# Designing a minibinder for a Natrialba BFN domain-containing protein

The target is a BFN domain-containing protein from Natrialba: MQAAIDAVRVAGTPQGPVPVVVLDIDGEDDVVPIFIGFTEATSIARGLEAEDIGRPLTHDLLLDVIEELGSRIDRVVVTEIEDRDDGQGGTYLADLYVETPRGETVIDARPSDSLALAARTNASIEVSDAVFEDSRDDSEKFDQLEDIRNVSGDL

The starting binder has 70 residues: SRERRERLLRRFEEVAAEIMSGRLSPREKRRALRELRQLFIELVEEGDWSGPEFMRIIRMLRAAIEKANQ

Predicted complex (target, then binder):
Amino acid sequence: MQAAIDAVRVAGTPQGPVPVVVLDIDGEDDVVPIFIGFTEATSIARGLEAEDIGRPLTHDLLLDVIEELGSRIDRVVVTEIEDRDDGQGGTYLADLYVETPRGETVIDARPSDSLALAARTNASIEVSDAVFEDSRDDSEKFDQLEDIRNVSGDL
Amino acid sequence: SRERRERLLRRFEEVAAEIMSGRLSPREKRRALRELRQLFIELVEEGDWSGPEFMRIIRMLRAAIEKANQ
């Protein structure tokens, strides 16, 4: 299923705010939320902004290296890992498709890192049907949350 | 790592269950809750949690805090 990064938001918890990246799914009203760490969330949010950045983040450097090696990121596919016998979901990985001078290669990566790269390159984002069915949620739950870019630059 | 993530989640579930059991002394509950909060921070740092699984983690945290305050 084709997807896009809708927002990086902050959900309240009894232990404080936790970032969530929200994937909008083409042709669907429901979204796919992925709960991530602050470092990764900040990187995704900065990648979505088309602004001059005084110092490169790790994902900026990684992209620079990929490009200097004559390669590009083609697409990201968020996939399912079966983590539990009871089928209660779990942790997801991504397949990072990289076009190289020798042909295409696929790298297993975290969804958060892959989305940070996709935010910088306009690479297409896909979510497997299985991830959508297991992780789909009401967009209204996330639309009410504060965008991480509005909370503070101190995050 | 996947192994660390699984270990953290198992420990988080164990500590939450101990709090929910009602068998801890007040001092033991305070120690367990402090550990549970620390485990939650580490779980967030591991990242890339599915919505359903992370909402389950949040619900366990809320329940344990409420139980510890009884």

All structures here, and all gains or losses in binding, are computed rather than measured.

## The third helix and the loop before it

What happens with E6→D in the binder's first helix and R62→K in its third? Predicted affinity decreases sharply. E6 has no stable contact to begin with, while R62 rests against target P14. Both substitutions preserve charge, yet the variant cannot be placed reliably on the target, and the contacts do not explain why. The starting design remains the parent sequence, the best so far, on which each trial builds.

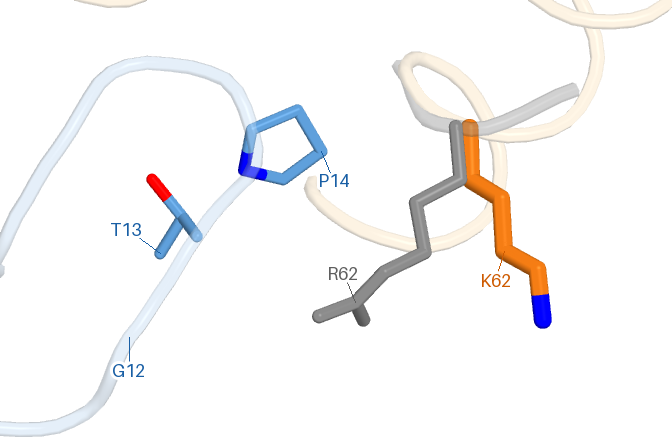
R62→K overlaid on the parent's pose, with the old side chain gray, the new one orange, and target G12, T13 and P14 blue. Dashes in these pictures mark polar contacts in a single prediction; the text counts only contacts that most of the models share.

How does G47→H in the loop fare with R56→E and L61→R in the third helix? The variant scores far below the parent sequence and finds no dependable binding position. G47 originally grazes target F35, I36 and G37, L61 leans on target P14, and R56 has no regular partner. Crowding the loop or charging a nonpolar contact could be responsible.

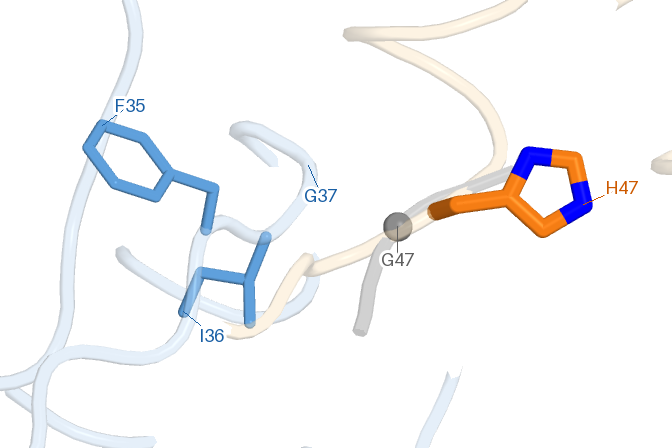
G47→H overlaid on the parent's pose, beside target F35, I36 and G37.

What about R37→S in the second helix, plus D48→Y and S50→Y in the loop? This trial is predicted to be very damaging, leaving the binder's placement uncertain. In the parent sequence, R37 hydrogen-bonds to target P14 and Q15, D48 to target F35 and S112, and S50 to target G90. D48 also forms a salt bridge with target R110, which neutral tyrosine cannot replace.

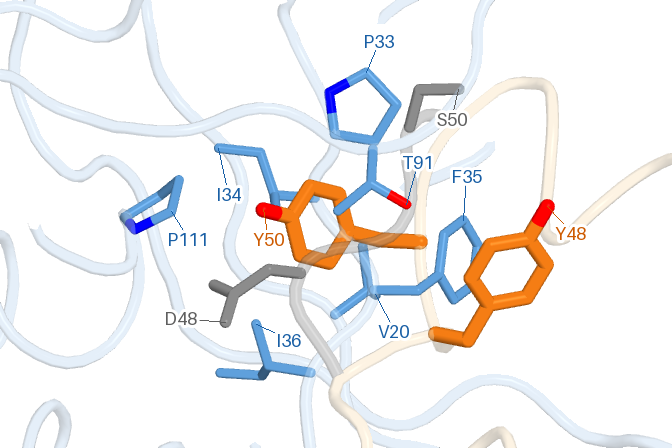
D48→Y and S50→Y overlaid on the parent's pose, near target F35, T91 and P111.

What do P52→R, M55→F and R62→K do together in the third helix? Predicted affinity increases, and the variant becomes the parent sequence. Position 52 trades contact with target S135 for a salt bridge to target D134. Where M55 only brushes target F35, F55 nestles against both F35 and F142, while K62 keeps the contact with target P14. Charge pairing and aromatic packing may both help, though neither is isolated.

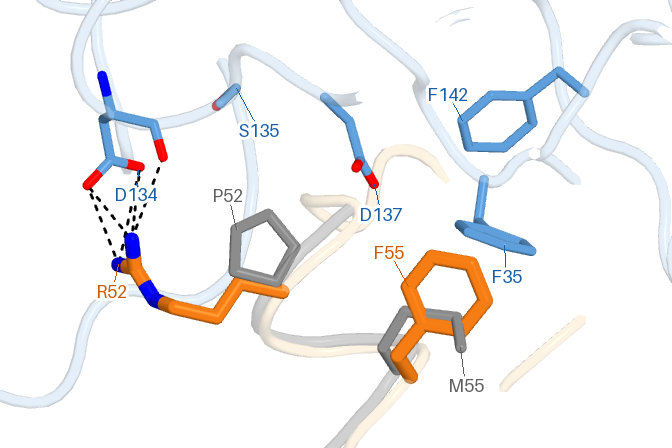
M55→F and P52→R with target F35, D134, S135 and F142.

## The helices facing the target's loops and strands

Where do E6→D, F54→A and I65→Y lead? The design is predicted to bind much worse. D6 loses the salt bridge that E6 now makes with target R84 and sits near the like-charged target D85. In the third helix, the small A54 still reaches target F35 but no longer V18. Y65 keeps target P14 and adds a hydrogen bond to Q15, apparently too little to compensate.

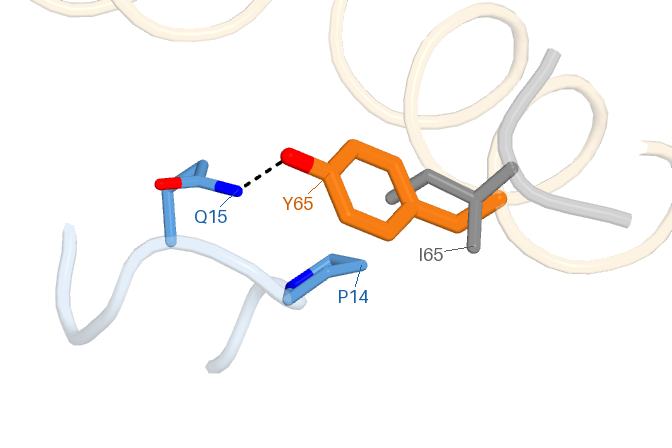
I65→Y beside target P14 and Q15.

How about V44→A in the second helix with E53→R in the third? The pair underperforms badly in silico. A44 still touches target V18, with less nonpolar surface to offer. E53 only skims target G89, whereas R53 meets target Q88 and approaches R84, where two positive charges may repel.

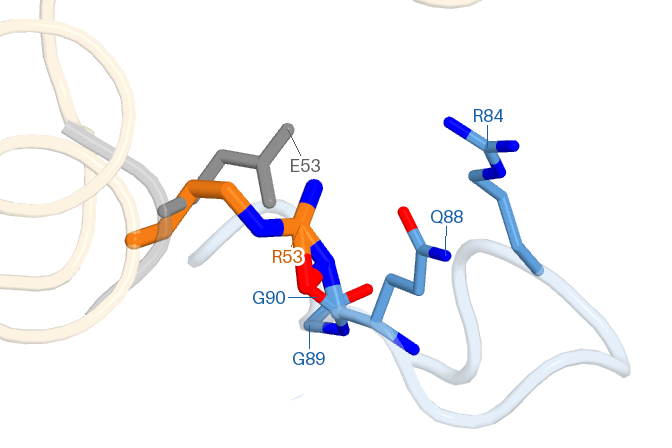
E53→R among target R84, Q88, G89 and G90.

What comes of R5→E, S50→T and the reversion R52→P? Predicted affinity decreases steeply, and no reliable complex emerges. The parent sequence sets first-helix R5 against target T91 and loop S50 against target Y92. Proline cannot keep R52's salt bridge to target D134, and branched threonine might disturb the backbone hydrogen bond to target G90.

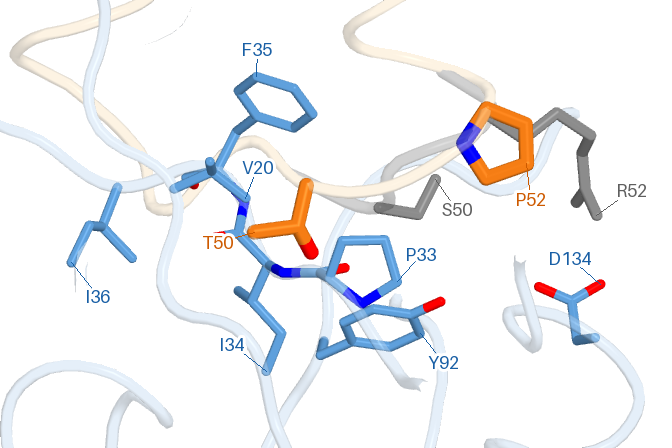
S50→T and R52→P overlaid on the parent's pose, near target F35, Y92 and D134.

How does the third helix respond to E53→Y and F55→W? The result scores far below the parent sequence, with no trustworthy placement. E53 hardly engages the target, but F55 fits against target F35 and F142. Tryptophan may be too large there, although the tyrosine could also be at fault.

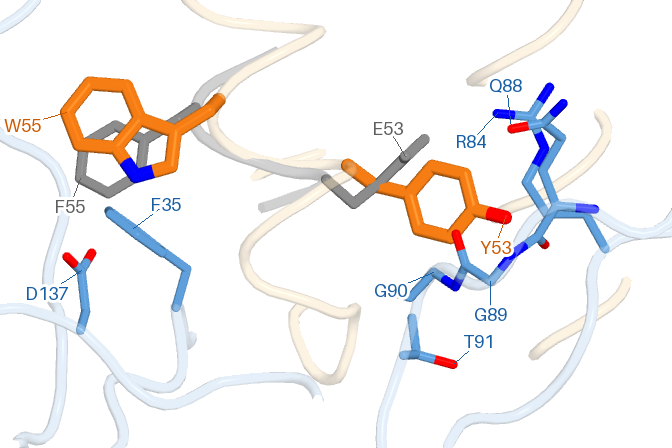
F55→W and E53→Y overlaid on the parent's pose, near target F35, R84 and G89.

What is the effect of F40→Y in the second helix alongside F55→Y and K62→E? The variant is predicted to bind worse. Y40 keeps target Q15 but loses T13 and V18, and Y55 keeps target F35 but loses F142. E62 still touches target P14, though binder L61 and I65 no longer do. The added hydroxyls may suit these largely nonpolar patches poorly.

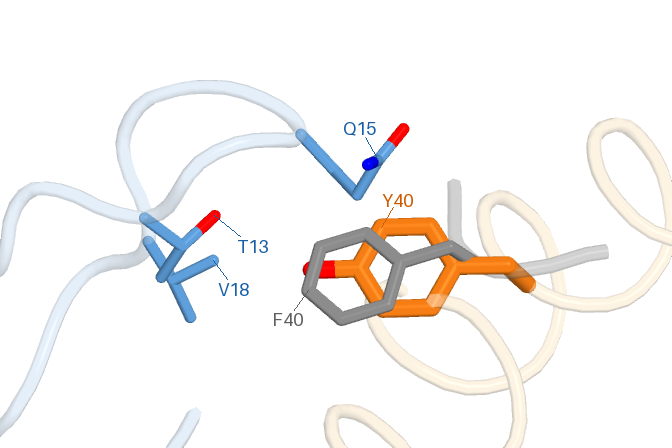
F40→Y with target T13, Q15 and V18.

And I41→D with E45→V, both in the second helix? This pair outperforms the parent sequence in silico and is carried forward. I41 simply lies against target Q15, while D41 keeps that contact and adds a hydrogen bond, as a carboxylate can with glutamine's amide. That bond is a plausible cause, but V45 may contribute even though neither it nor E45 holds a lasting contact.

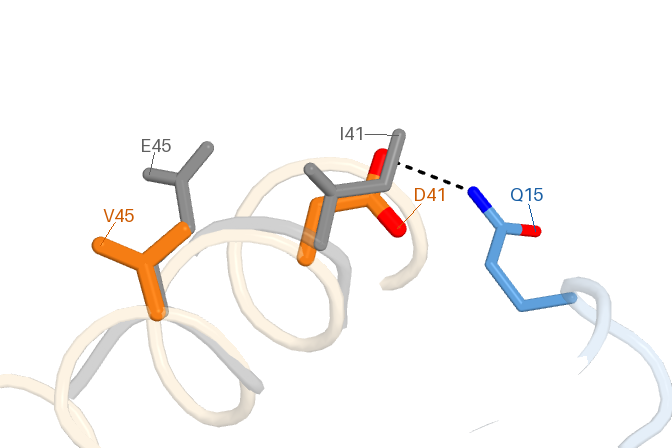
I41→D and E45→V with target Q15.

## The binder's loop and its flanking helices

What follows from D48→P in the loop and I65→L in the third helix? A large decrease in predicted affinity. Proline lies against target I34, Y92 and P111, but has neither a backbone NH nor a charge. The hydrogen bonds to target F35 and S112 disappear, as does the salt bridge to R110. L65 preserves contact with target P14, while binder R52 loses its bridge to target D134.

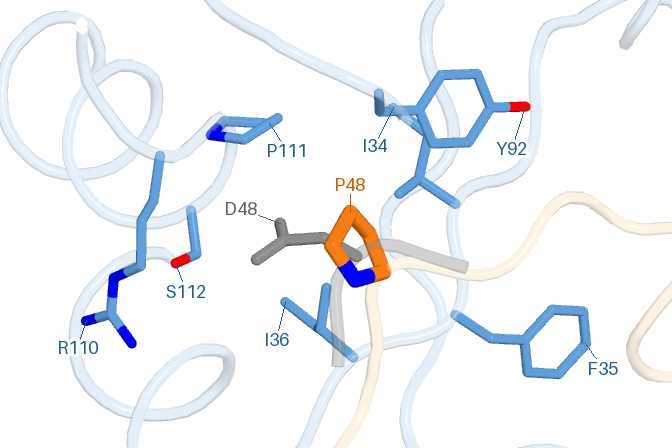
D48→P among target I34, F35, Y92, R110, P111 and S112.

How do R2→N and R5→Y in the first helix combine with K62→I? They are predicted to be highly damaging, and the binding arrangement becomes uncertain. Beforehand, R2 just reaches target I81, R5 touches target T91 and K62 touches target P14. These modest contacts do not reveal a cause.

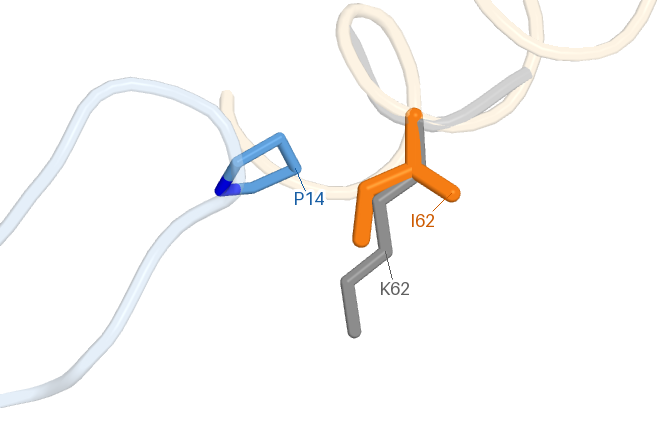
K62→I overlaid on the parent's pose, next to target P14.

What if R5→L accompanies D48→E and R56→K? The design scores below the parent sequence. L5 retains target T91, and K56 gives up a faint contact with target Q88. E48 preserves the bonds to target R110 and S112, but its backbone pairs with target Y92 instead of F35. The longer side chain may shift the loop.

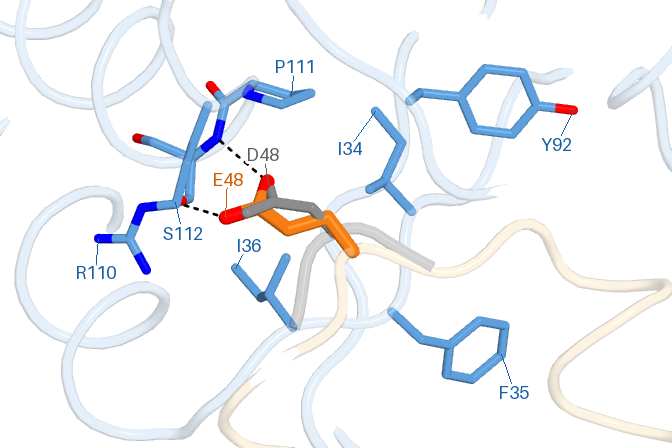
D48→E with target F35, I36, Y92, R110 and S112.

What does the loop make of D48→L and W49→Y? Predicted affinity decreases greatly, and the binder has no well-defined position. Leucine cannot reproduce aspartate's side-chain bonds to target R110 and S112. W49 bonds to target F35 through its backbone, which tyrosine could in principle also do, so position 48 is the likelier cause.

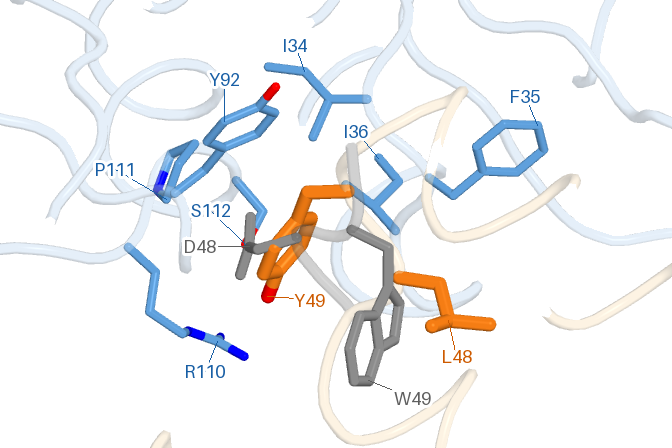
D48→L and W49→Y overlaid on the parent's pose, near target F35, R110 and S112.

How does first-helix E13→S fare with second-helix F40→V? The variant is predicted to bind far worse and cannot be positioned with confidence. Binder E13 has no consistent partner in the parent sequence, whereas F40 spans target T13, Q15 and V18. Valine is probably too short to cover that surface.

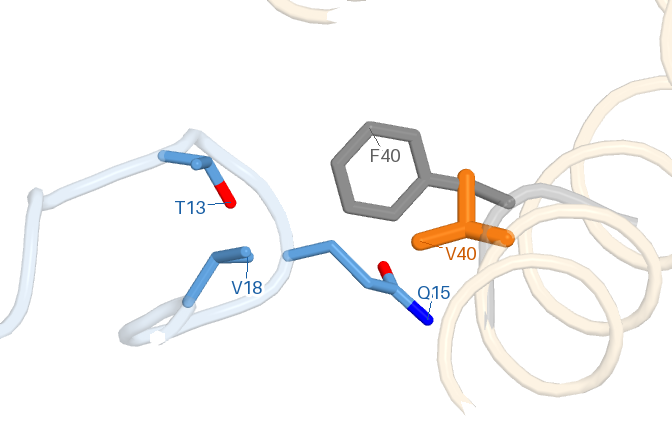
F40→V overlaid on the parent's pose, with target T13, Q15 and V18.

What about L9→V in the first helix and F54→M in the third? The combination is predicted to be advantageous, and both substitutions are kept. V9 lightly touches target R84, where L9 had no stable contact, and M54 holds target F35 while giving up V18. Those changes hardly explain the gain. It may arise elsewhere, since binder R2 gains a salt bridge to target E82, and binder R37 trades a backbone hydrogen bond with target Q15 for a bond to the backbone of P14.

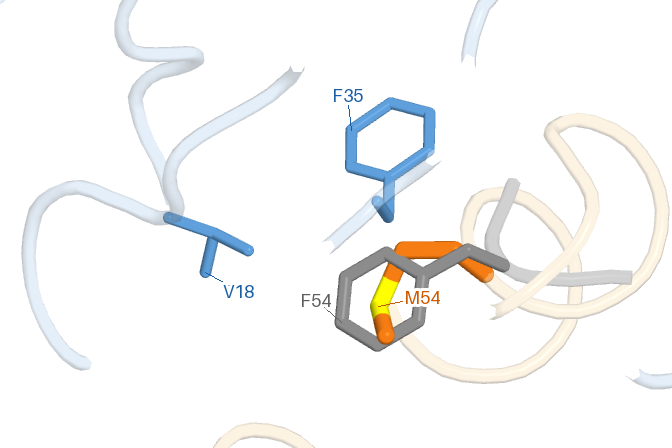
F54→M beside target V18 and F35.

## The whole interface

The best design carries L9→V, I41→D, E45→V, P52→R, F54→M, M55→F and R62→K. It is predicted to bind far better than the starting design, through a confidently modelled interface.

Its sequence is: SRERRERLVRRFEEVAAEIMSGRLSPREKRRALRELRQLFDELVVEGDWSGREMFRIIRMLKAAIEKANQ

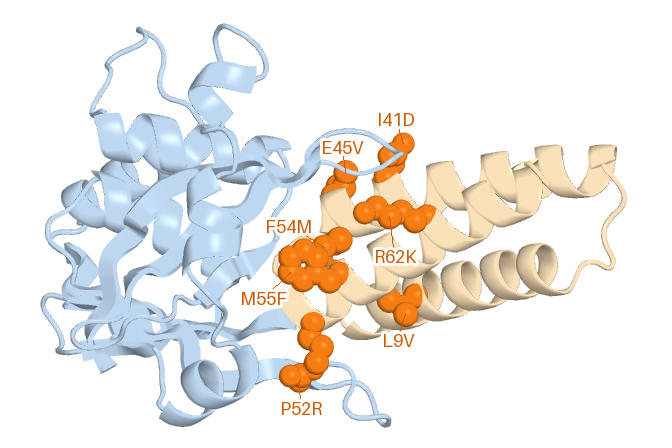
The final complex, with the target pale blue, the binder pale orange and side chains that differ from the start as orange spheres.

Because every trial combines substitutions, preferences at single positions are inferences. In the binder's loop, the predictions favor a backbone at positions 48 to 50 that hydrogen-bonds to target F35, G90 and Y92, with a short acidic D48 engaging target R110 and S112. Every variant replacing that aspartate scores below its parent sequence, even with glutamate.

On the helices, they favor phenylalanine at 40 against target T13, Q15 and V18, and at 55 against target F35 and F142. Nonpolar V44 meets target V18, M54 meets target F35, and binder L61, K62 and I65 line target P14. Around this packing, the preferred polar partners are R37 and D41 for target Q15, R52 for target D134, and acidic E13 and E53 for target R84.

The predictions argue against bulky replacements in the loop, alanine at 44 or 54, valine or tyrosine at 40, tyrosine or tryptophan at 55, and a positive charge at 53 beside target R84.